Q: How does a nanobody grip a patch of aromatic and aliphatic side chains with few polar groups to guide it?

A: That is the problem posed by this site on bacterial NADH-quinone oxidoreductase subunit I. Burying greasy surface is favorable, but the shapes must match. All structures and outcomes here come from computer models, not measurements.

Q: The target sequence is: MEKESTTKTPPKIKGEVFIKKERCKGCGFCIQFCPSKVLAFSKEFNEKGYHFPEAVNPDACIGCNLCGLYCPDFAIFSVREKKSK

The starting nanobody is: QVQLVESGGGLVQAGGSLRLSCAASGLTSSIPIEGWFRQAPGKEREFVAAIARDGGTAYADSVKGRFTISRDNSKNTQYLQMNSLKPEDTAVYYCAALRRLGYYSYGGTLYWGQGTQVTVSS

Structure prediction before any mutation:
């Protein structure tokens, strides 16, 4: 029964991931610990000869920044989107 | 700086088990994640397992259900329990720990142990 439209719910947490592929040395921690499975290794190599992460499911990112916390190279981070007014 | 010392490698028959240890010393309070990688001759180093400071774990698909990573905080030591070993698990196993340079996100250093040989015979 779709009765009340006056209920306010907070928006889902949405985030965006940013990748600086040339910093990456290919450890894979960001991919392995992403809770929303946003990331996978590229089939390509960066200039250092490493596979780097790509956002294969960017809409699932929640902006938790575990990828940044776990990256030794500062090659990746995420932020939460500002709530719409 | 962090120093990592692996132990527990060796020769085992297929189907057997080994337990690897990685003792960390030095400035260990700033380690958000640590884990294991392996490298067989002529192959690229590959991720095996990792454990985060909050207790979260991750495993490579090839080892899920057979390997278990754990940590003893009182000893600053992580363990890799390897069960149901296969010849394809033969490799040098390296422990690794990420140390952050500070509380701010200025980057970090990934420290490596010297490696321990695991050989699984058929």
């Amino acid at each position: 029964m779709e009765k009340e439209s006056t209920t306010k719910t907070p928006p889902k947490i949405k985030g965006e991931v940013f990748i600086k592929k040339e910093r990456c040395k290919g450890c894979g921690f960001c991919i392995q610990f992403c809770p929303s499975k946003v990331l996978a290794f590229s089939k390509e190599f960066n200039e250092k000869g490493y596979h780097f992460p790509e956002a294969v499911n960017p809409d699932a990112c929640i902006g938790c920044n575990l990828c940044g916390l776990y990256c030794p190279d500062f090659a990746i981070f995420s932020v939460r989107e500002k709530k719409s007014k | 700086q962090v120093q990592l010392v692996e132990s527990g490698g060796g020769l085992v028959q297929a189907g057997g088990s080994l337990r690897l240890s990685c003792a960390a010393s030095g400035l260990t309070s700033s380690i958000p994640i640590e884990g294991w990688f392996r490298q067989a001759p002529g192959k690229e180093r590959e991720f095996v397992a990792a454990i985060a400071r909050d207790g979260g774990t991750a495993y490579a698909d090839s080892v899920k259900g057979r390997f278990t990573i754990s940590r003893d905080n009182s000893k600053n030591t992580q363990y890799l329990q390897m069960n149901s070993l296969k010849p394809e698990d033969t490799a040098v196993y390296y422990c690794a720990a990420l140390r952050r340079l500070g509380y701010y996100s200025y980057g970090g250093t990934l420290y490596w142990g010297q490696g321990t040989q695991v050989t699984v015979s058929s």

Numbering runs sequentially along each chain. The first round mutates the nanobody's arginine 100 to valine, in CDR3. What happens?

A: Arg100 rests against target Leu69. The mutant ranks worse, so the starting design remains the template, the best so far. No reliable binding position emerges, perhaps because valine lacks arginine's reach or polar tip.

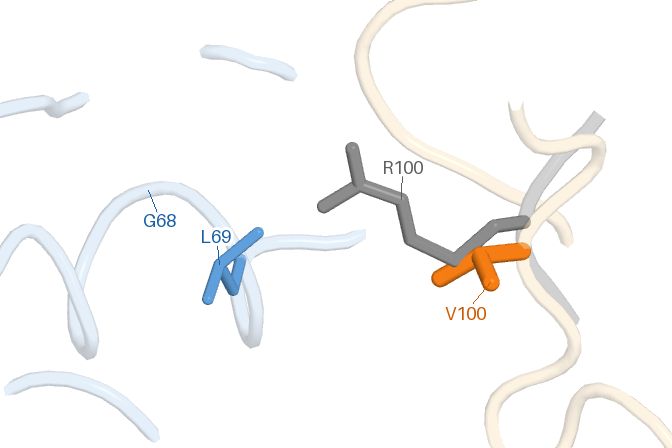
Arginine 100 to valine near target Gly68 and Leu69, with the old side chain gray, the new orange and the target blue. Each close-up shows one of several predicted models, with close polar atoms joined by dashes; some don't hold up in repeat predictions, and the text doesn't count them.

Q: What about alanine 50 to valine, in CDR2?

A: Ala50 lies against target Phe29 and Phe33. Predicted binding is far weaker, and the mutation is dropped. The complex becomes uncertain; those rings may leave no room for extra methyl groups.

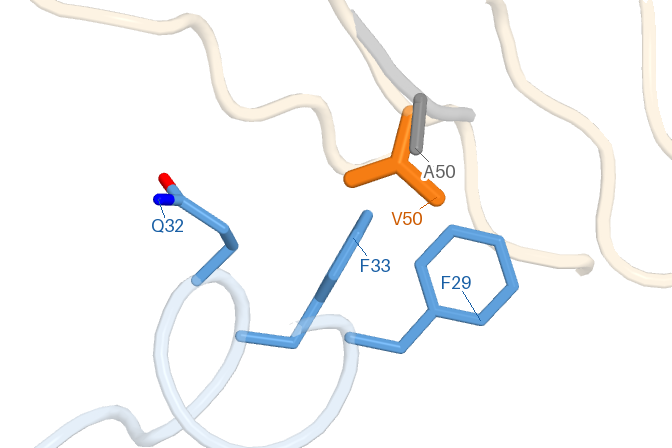
Alanine 50 to valine, overlaid on the earlier pose, with target Phe29, Gln32 and Phe33.

Q: And isoleucine 33 to leucine, tyrosine 59 to phenylalanine and arginine 100 to serine together?

A: Ile33, in CDR1, meets target Phe29, Phe33 and Tyr70; Tyr59 grazes target Gln32; Arg100 touches target Leu69. The combination ranks far worse and is discarded. It has no dependable placement, and the blame cannot be divided.

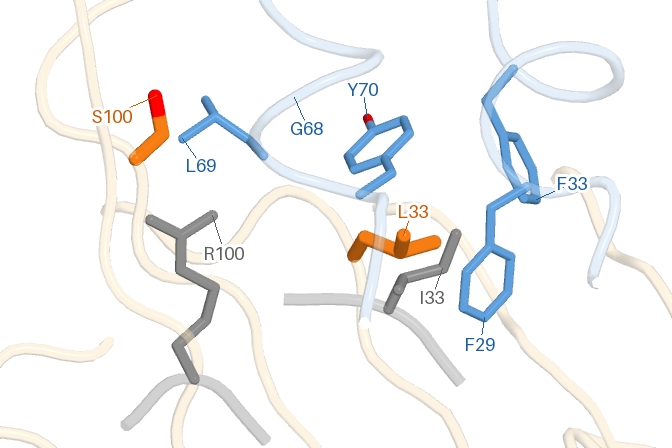
Isoleucine 33 to leucine and arginine 100 to serine, with target Phe29, Phe33 and Gly68 through Tyr70.

Q: Leucine 101 to tyrosine?

A: Leu101, in CDR3, has no lasting contact with the target. The mutant is a better predicted binder and becomes the template. Tyr101 makes no lasting contact either, so any influence is probably indirect, perhaps through loop shape.

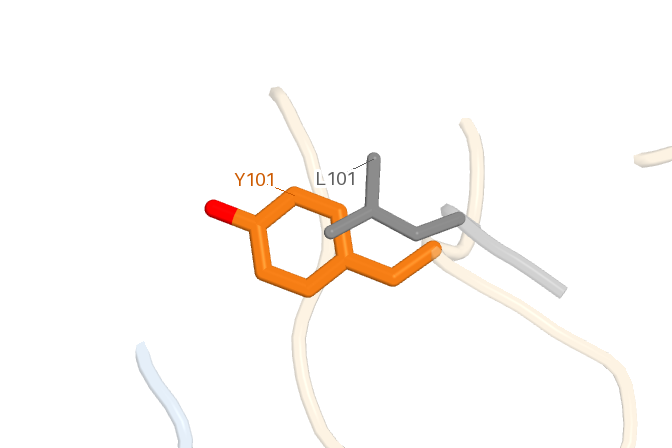
Leucine 101 to tyrosine, with no target residue close enough to draw.

Q: How about threonine 28 to isoleucine, glycine 56 to valine and serine 105 to proline?

A: Only Gly56, in CDR2, reaches the target, brushing Phe33. The trio scores below the template and is set aside. Val56 now meets target Phe33 and Pro105 meets target Phe74, but Arg100 loses a hydrogen bond that the template makes to the target's Gly68 backbone. No single mutation can be blamed.

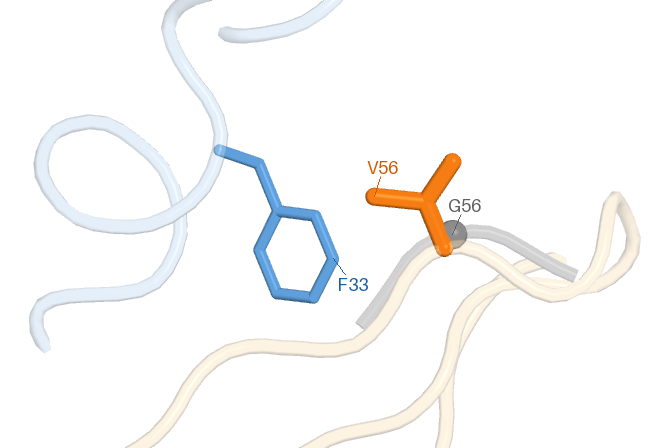
Glycine 56 to valine beside target Phe33.

Q: Proline 32 to leucine, with arginine 99 to glutamate and threonine 109 to isoleucine?

A: Pro32, in CDR1, leans on target Tyr70; the others have no stable contacts. This is a poorer predicted binder, so the template stays. Leu32 touches target Leu69 and Tyr70, and contact with target Phe29 passes from Ala50 to Leu98. Arg100 loses its hydrogen bonds to the target's Gly68 and Leu69 backbone, which may outweigh the gains.

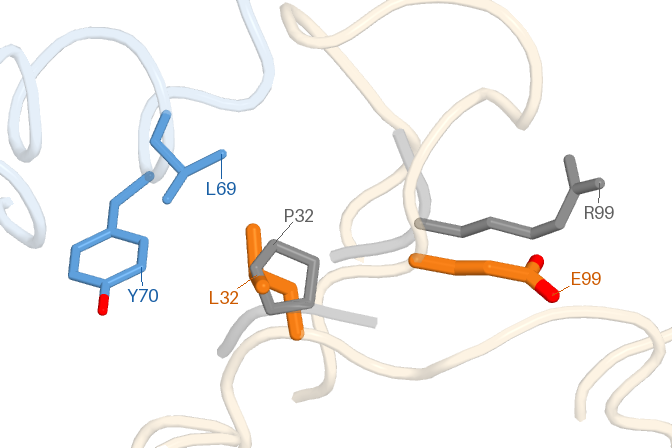
Proline 32 to leucine and arginine 99 to glutamate, with target Leu69 and Tyr70.

Q: What does glycine 56 to leucine do?

A: Gly56 only skims target Phe33. The mutant ranks about level and is not adopted. Leu56 settles on that ring, Ala52 shifts from it to target Tyr70, and Tyr106 hydrogen-bonds to target Asn65, while Arg100 loses its bond to target Gly68. Gains and losses plausibly cancel.

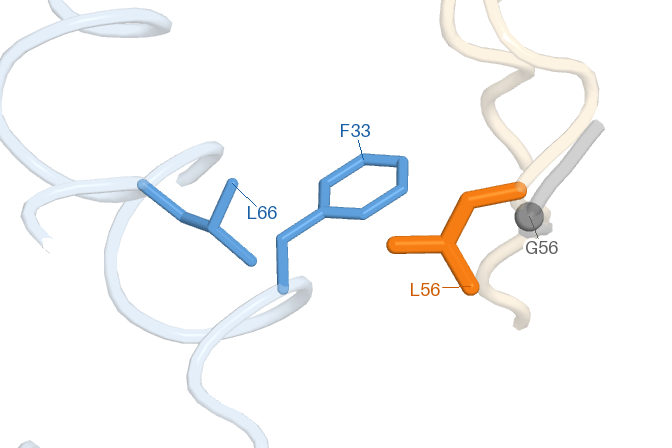
Glycine 56 to leucine near target Phe33 and Leu66.

Q: Arginine 100 to methionine?

A: Arg100 lies along target Leu69 and hydrogen-bonds to the target backbone at Gly68 and Leu69. Predicted binding is far weaker, and arginine stays. The mutant's placement is uncertain. Methionine is long but, like valine, has no side-chain hydrogen-bond donor, suggesting that arginine's charged tip matters.

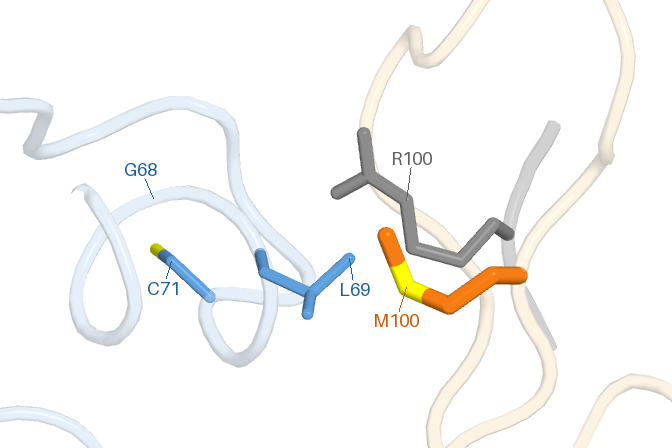
Arginine 100 to methionine, with target Gly68, Leu69 and Cys71.

Q: Tyrosine 106 to alanine, also in CDR3?

A: Tyr106 sits against target Phe74. The mutation is expected to hurt and is dropped. Ala106 keeps no regular contact, presumably because a methyl group cannot span the gap the ring filled.

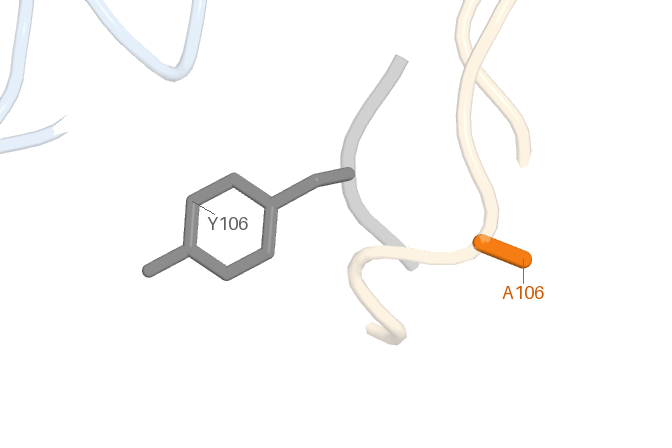
Tyrosine 106 to alanine, with the old binder overlaid on the new pose and no target residue close enough to draw.

Q: And its neighbor, glycine 107 to leucine?

A: Gly107 lightly touches target Cys71, Pro72 and Phe74. The mutant scores far below the template, which stands. Leu107 finds no stable partner, and Gly108 loses its backbone-to-backbone hydrogen bond with target Pro72. Glycine's smallness or flexibility probably lets the loop lie close.

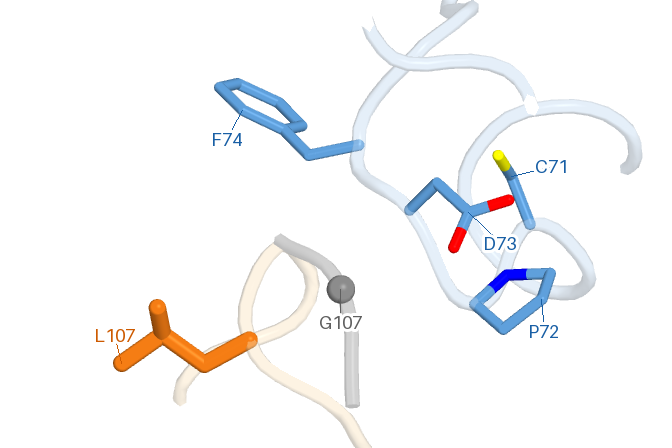
Glycine 107 to leucine beside target Cys71 through Phe74.

Q: Proline 32 to leucine on its own?

A: Pro32 contacts target Tyr70. The mutant ranks better and becomes the template. Leu32 meets target Leu69 instead, a plausible match of greasy side chains. Leu98 again replaces Ala50 at target Phe29, and Arg100 loses its bond to target Gly68 but not to Leu69. The earlier combination's setback therefore probably involves the mutations at 99, 109 or both.

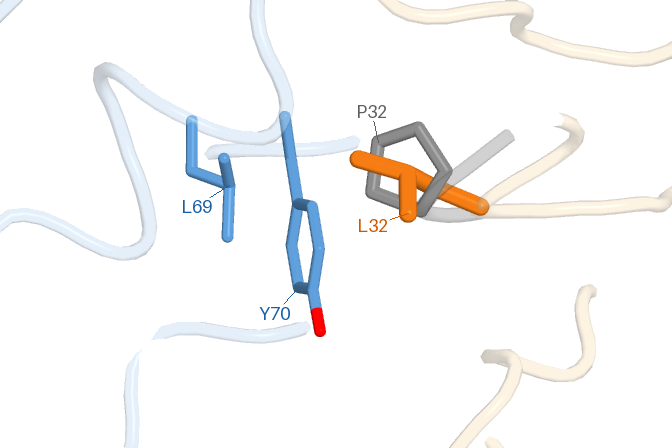
Proline 32 to leucine near target Leu69 and Tyr70.

Q: Leucine 110 to methionine, in CDR3?

A: Leu110 touches target Phe29 and Pro72. Predicted binding is essentially unchanged, so leucine stays. Met110 keeps the same partners, as fits a similarly sized hydrophobic side chain.

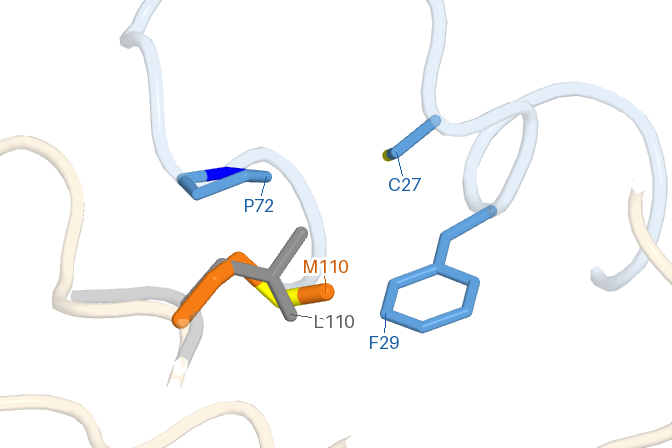
Leucine 110 to methionine, with target Cys27, Phe29 and Pro72.

Q: Alanine 58 to phenylalanine, in CDR2?

A: Ala58 nestles against target Gln32 and Phe33. This is a far poorer predicted binder and is discarded. No trustworthy arrangement emerges; a ring is probably too bulky here.

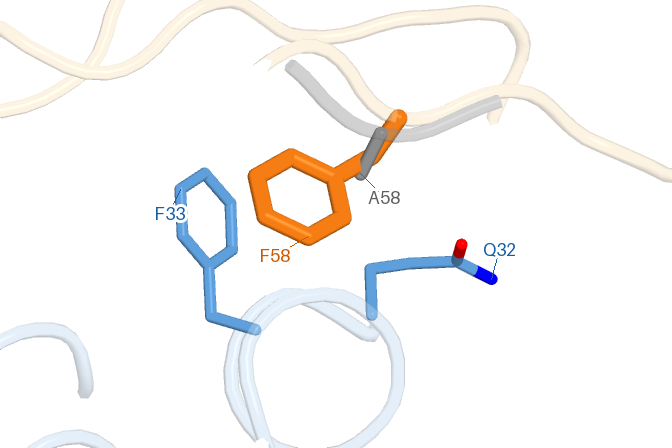
Alanine 58 to phenylalanine beside target Gln32 and Phe33.

Q: Leucine 98 to threonine?

A: Leu98, in CDR3, spans target Phe29, Tyr70 and Pro72. The mutant ranks far worse, and leucine stays. Thr98 retains only target Phe29, Tyr106 leaves target Phe74, and Gly108's bond to target Pro72 disappears. A shorter, polar side chain seems to loosen the loop's hold.

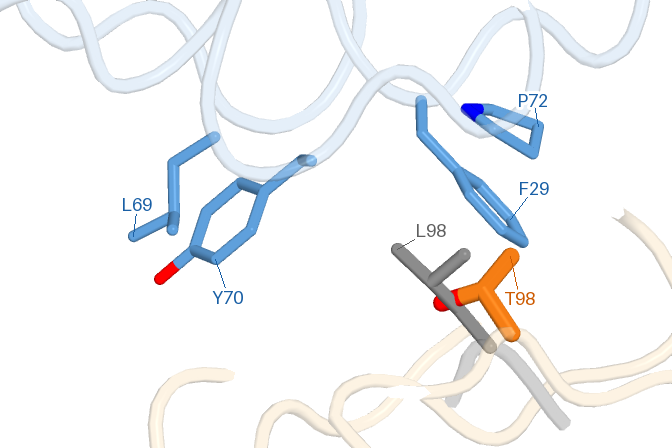
Leucine 98 to threonine, with target Phe29, Leu69, Tyr70 and Pro72.

Q: What about alanine 52 to threonine, glycine 56 to arginine and serine 105 to tyrosine?

A: Ala52 rests on target Phe33, Gly56 grazes it, and Ser105 has no lasting partner. The trio scores above the template and replaces it. Thr52 bridges target Phe33 and Tyr70, Arg56 lies against and hydrogen-bonds to that tyrosine, and Tyr105 brushes target Asn65 and Gly68. Enclosing the tyrosine may outweigh the loss of Gly108's bond to target Pro72, though no mutation is isolated.

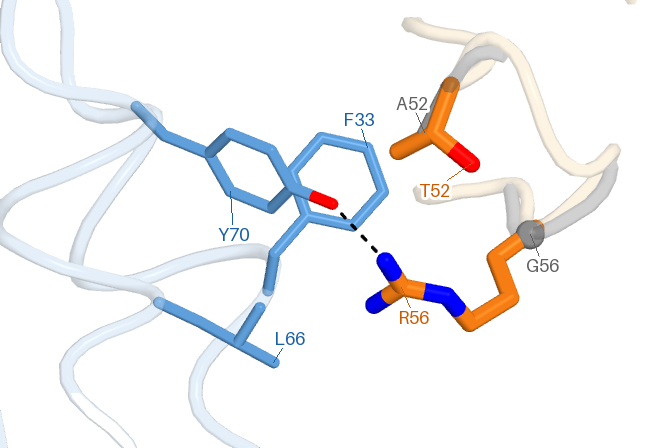
Alanine 52 to threonine and glycine 56 to arginine, with target Phe33, Leu66 and Tyr70.

Q: Arginine 53 to serine?

A: Arg53, in CDR2, has no persistent target contact. The mutant ranks about the same and is not kept. Ser53 has none either, so this position seems to contribute little.

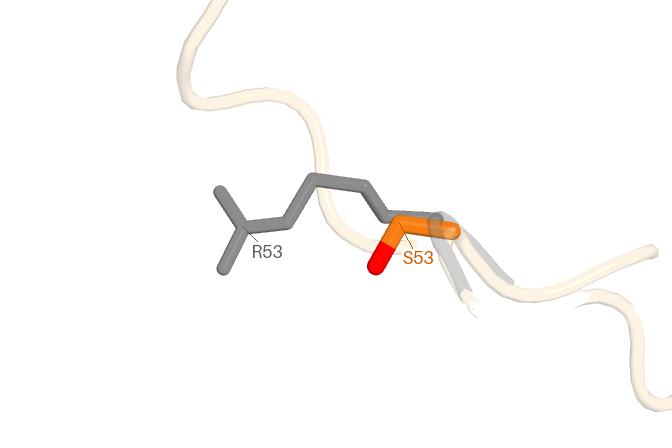
Arginine 53 to serine, with no target residue close enough to draw.

Q: Tyrosine 105 to glutamine?

A: Tyr105 skims target Asn65 and Gly68. Predicted binding holds roughly steady, and the template stays. Gln105 loses those light touches, suggesting that the earlier trio's gain owes more to positions 52 and 56.

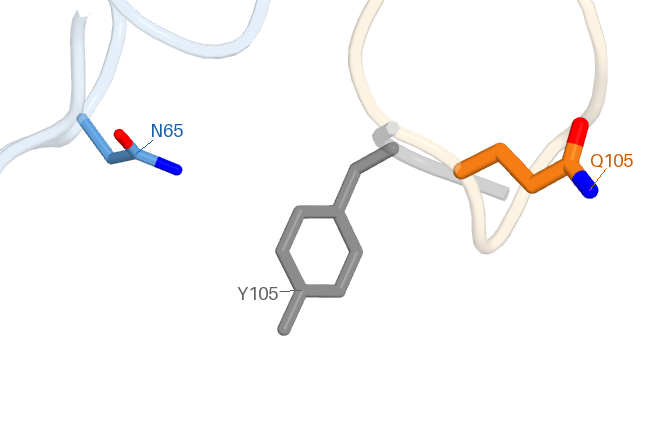
Tyrosine 105 to glutamine near target Asn65.

Q: Leucine 110 to threonine?

A: Leu110 bridges target Phe29 and Pro72. The mutation is expected to hurt greatly and is dropped. Thr110 reaches only the proline. Given methionine's result, a longer hydrophobic side chain seems necessary.

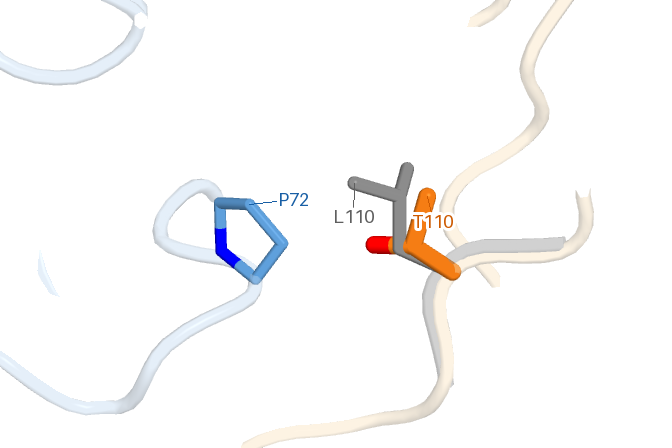
Leucine 110 to threonine by target Pro72, with the old binder overlaid on the new pose.

Q: Threonine 52 to tryptophan, alanine 58 to glutamate and glycine 108 to methionine?

A: Thr52 touches target Phe33 and Tyr70, Ala58 meets target Gln32 and Phe33, and Gly108 grazes target Pro72. The combination ranks far worse and is discarded. Its position on the target is unresolved. Every mutation adds bulk, so crowding is plausible, but the culprit is unknown.

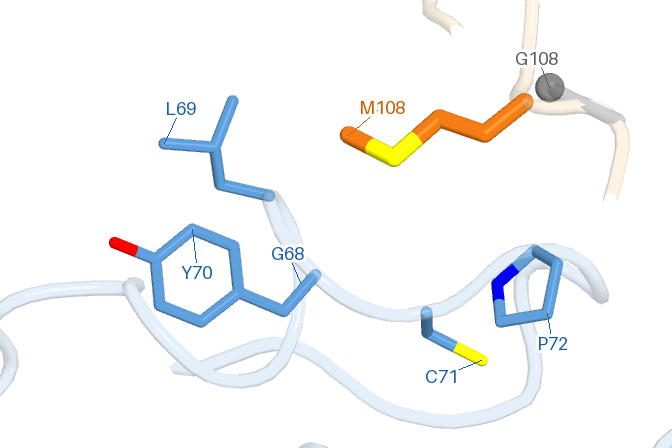
Glycine 108 to methionine, overlaid on the earlier pose, with target Gly68 through Pro72.

Q: Which design is best overall?

A: The one carrying Leu32, Thr52, Arg56, Tyr101 and Tyr105. It ranks far better than the start, with moderate confidence in its predicted interface.

Its sequence is: QVQLVESGGGLVQAGGSLRLSCAASGLTSSILIEGWFRQAPGKEREFVAAITRDGRTAYADSVKGRFTISRDNSKNTQYLQMNSLKPEDTAVYYCAALRRYGYYYYGGTLYWGQGTQVTVSS

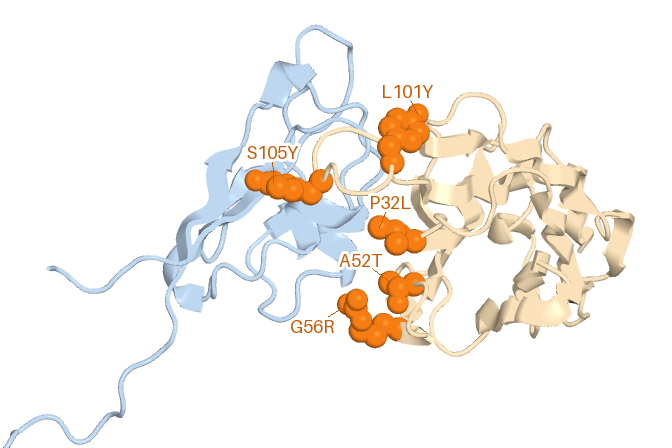
The final complex, target pale blue and nanobody pale orange, with side chains that differ from the start as orange spheres.

Q: What does this target want from a binder?

A: The predictions favor hydrophobic cover for target Phe29, Phe33, Leu69, Tyr70 and Pro72. Leucine suits nanobody positions 32 and 98, and leucine or methionine suits 110, while Tyr106 supplies a ring for target Phe74. Ile33 and the framework's Phe37 and Phe47 add cover, though none is tested alone.

They also favor well-placed polar groups: Arg100, which in the final model bonds to the target backbone at Leu69 and Cys71, and the pairing of Thr52 and Arg56 at target Tyr70. Tyr101 is preferred for reasons the contacts leave unexplained, and positions 53 and 105 appear tolerant.

They argue against enlarging Ala50, Ala58 or Gly107, replacing Arg100 with a greasy side chain, trimming Tyr106, or shortening Leu98 or Leu110 to threonine.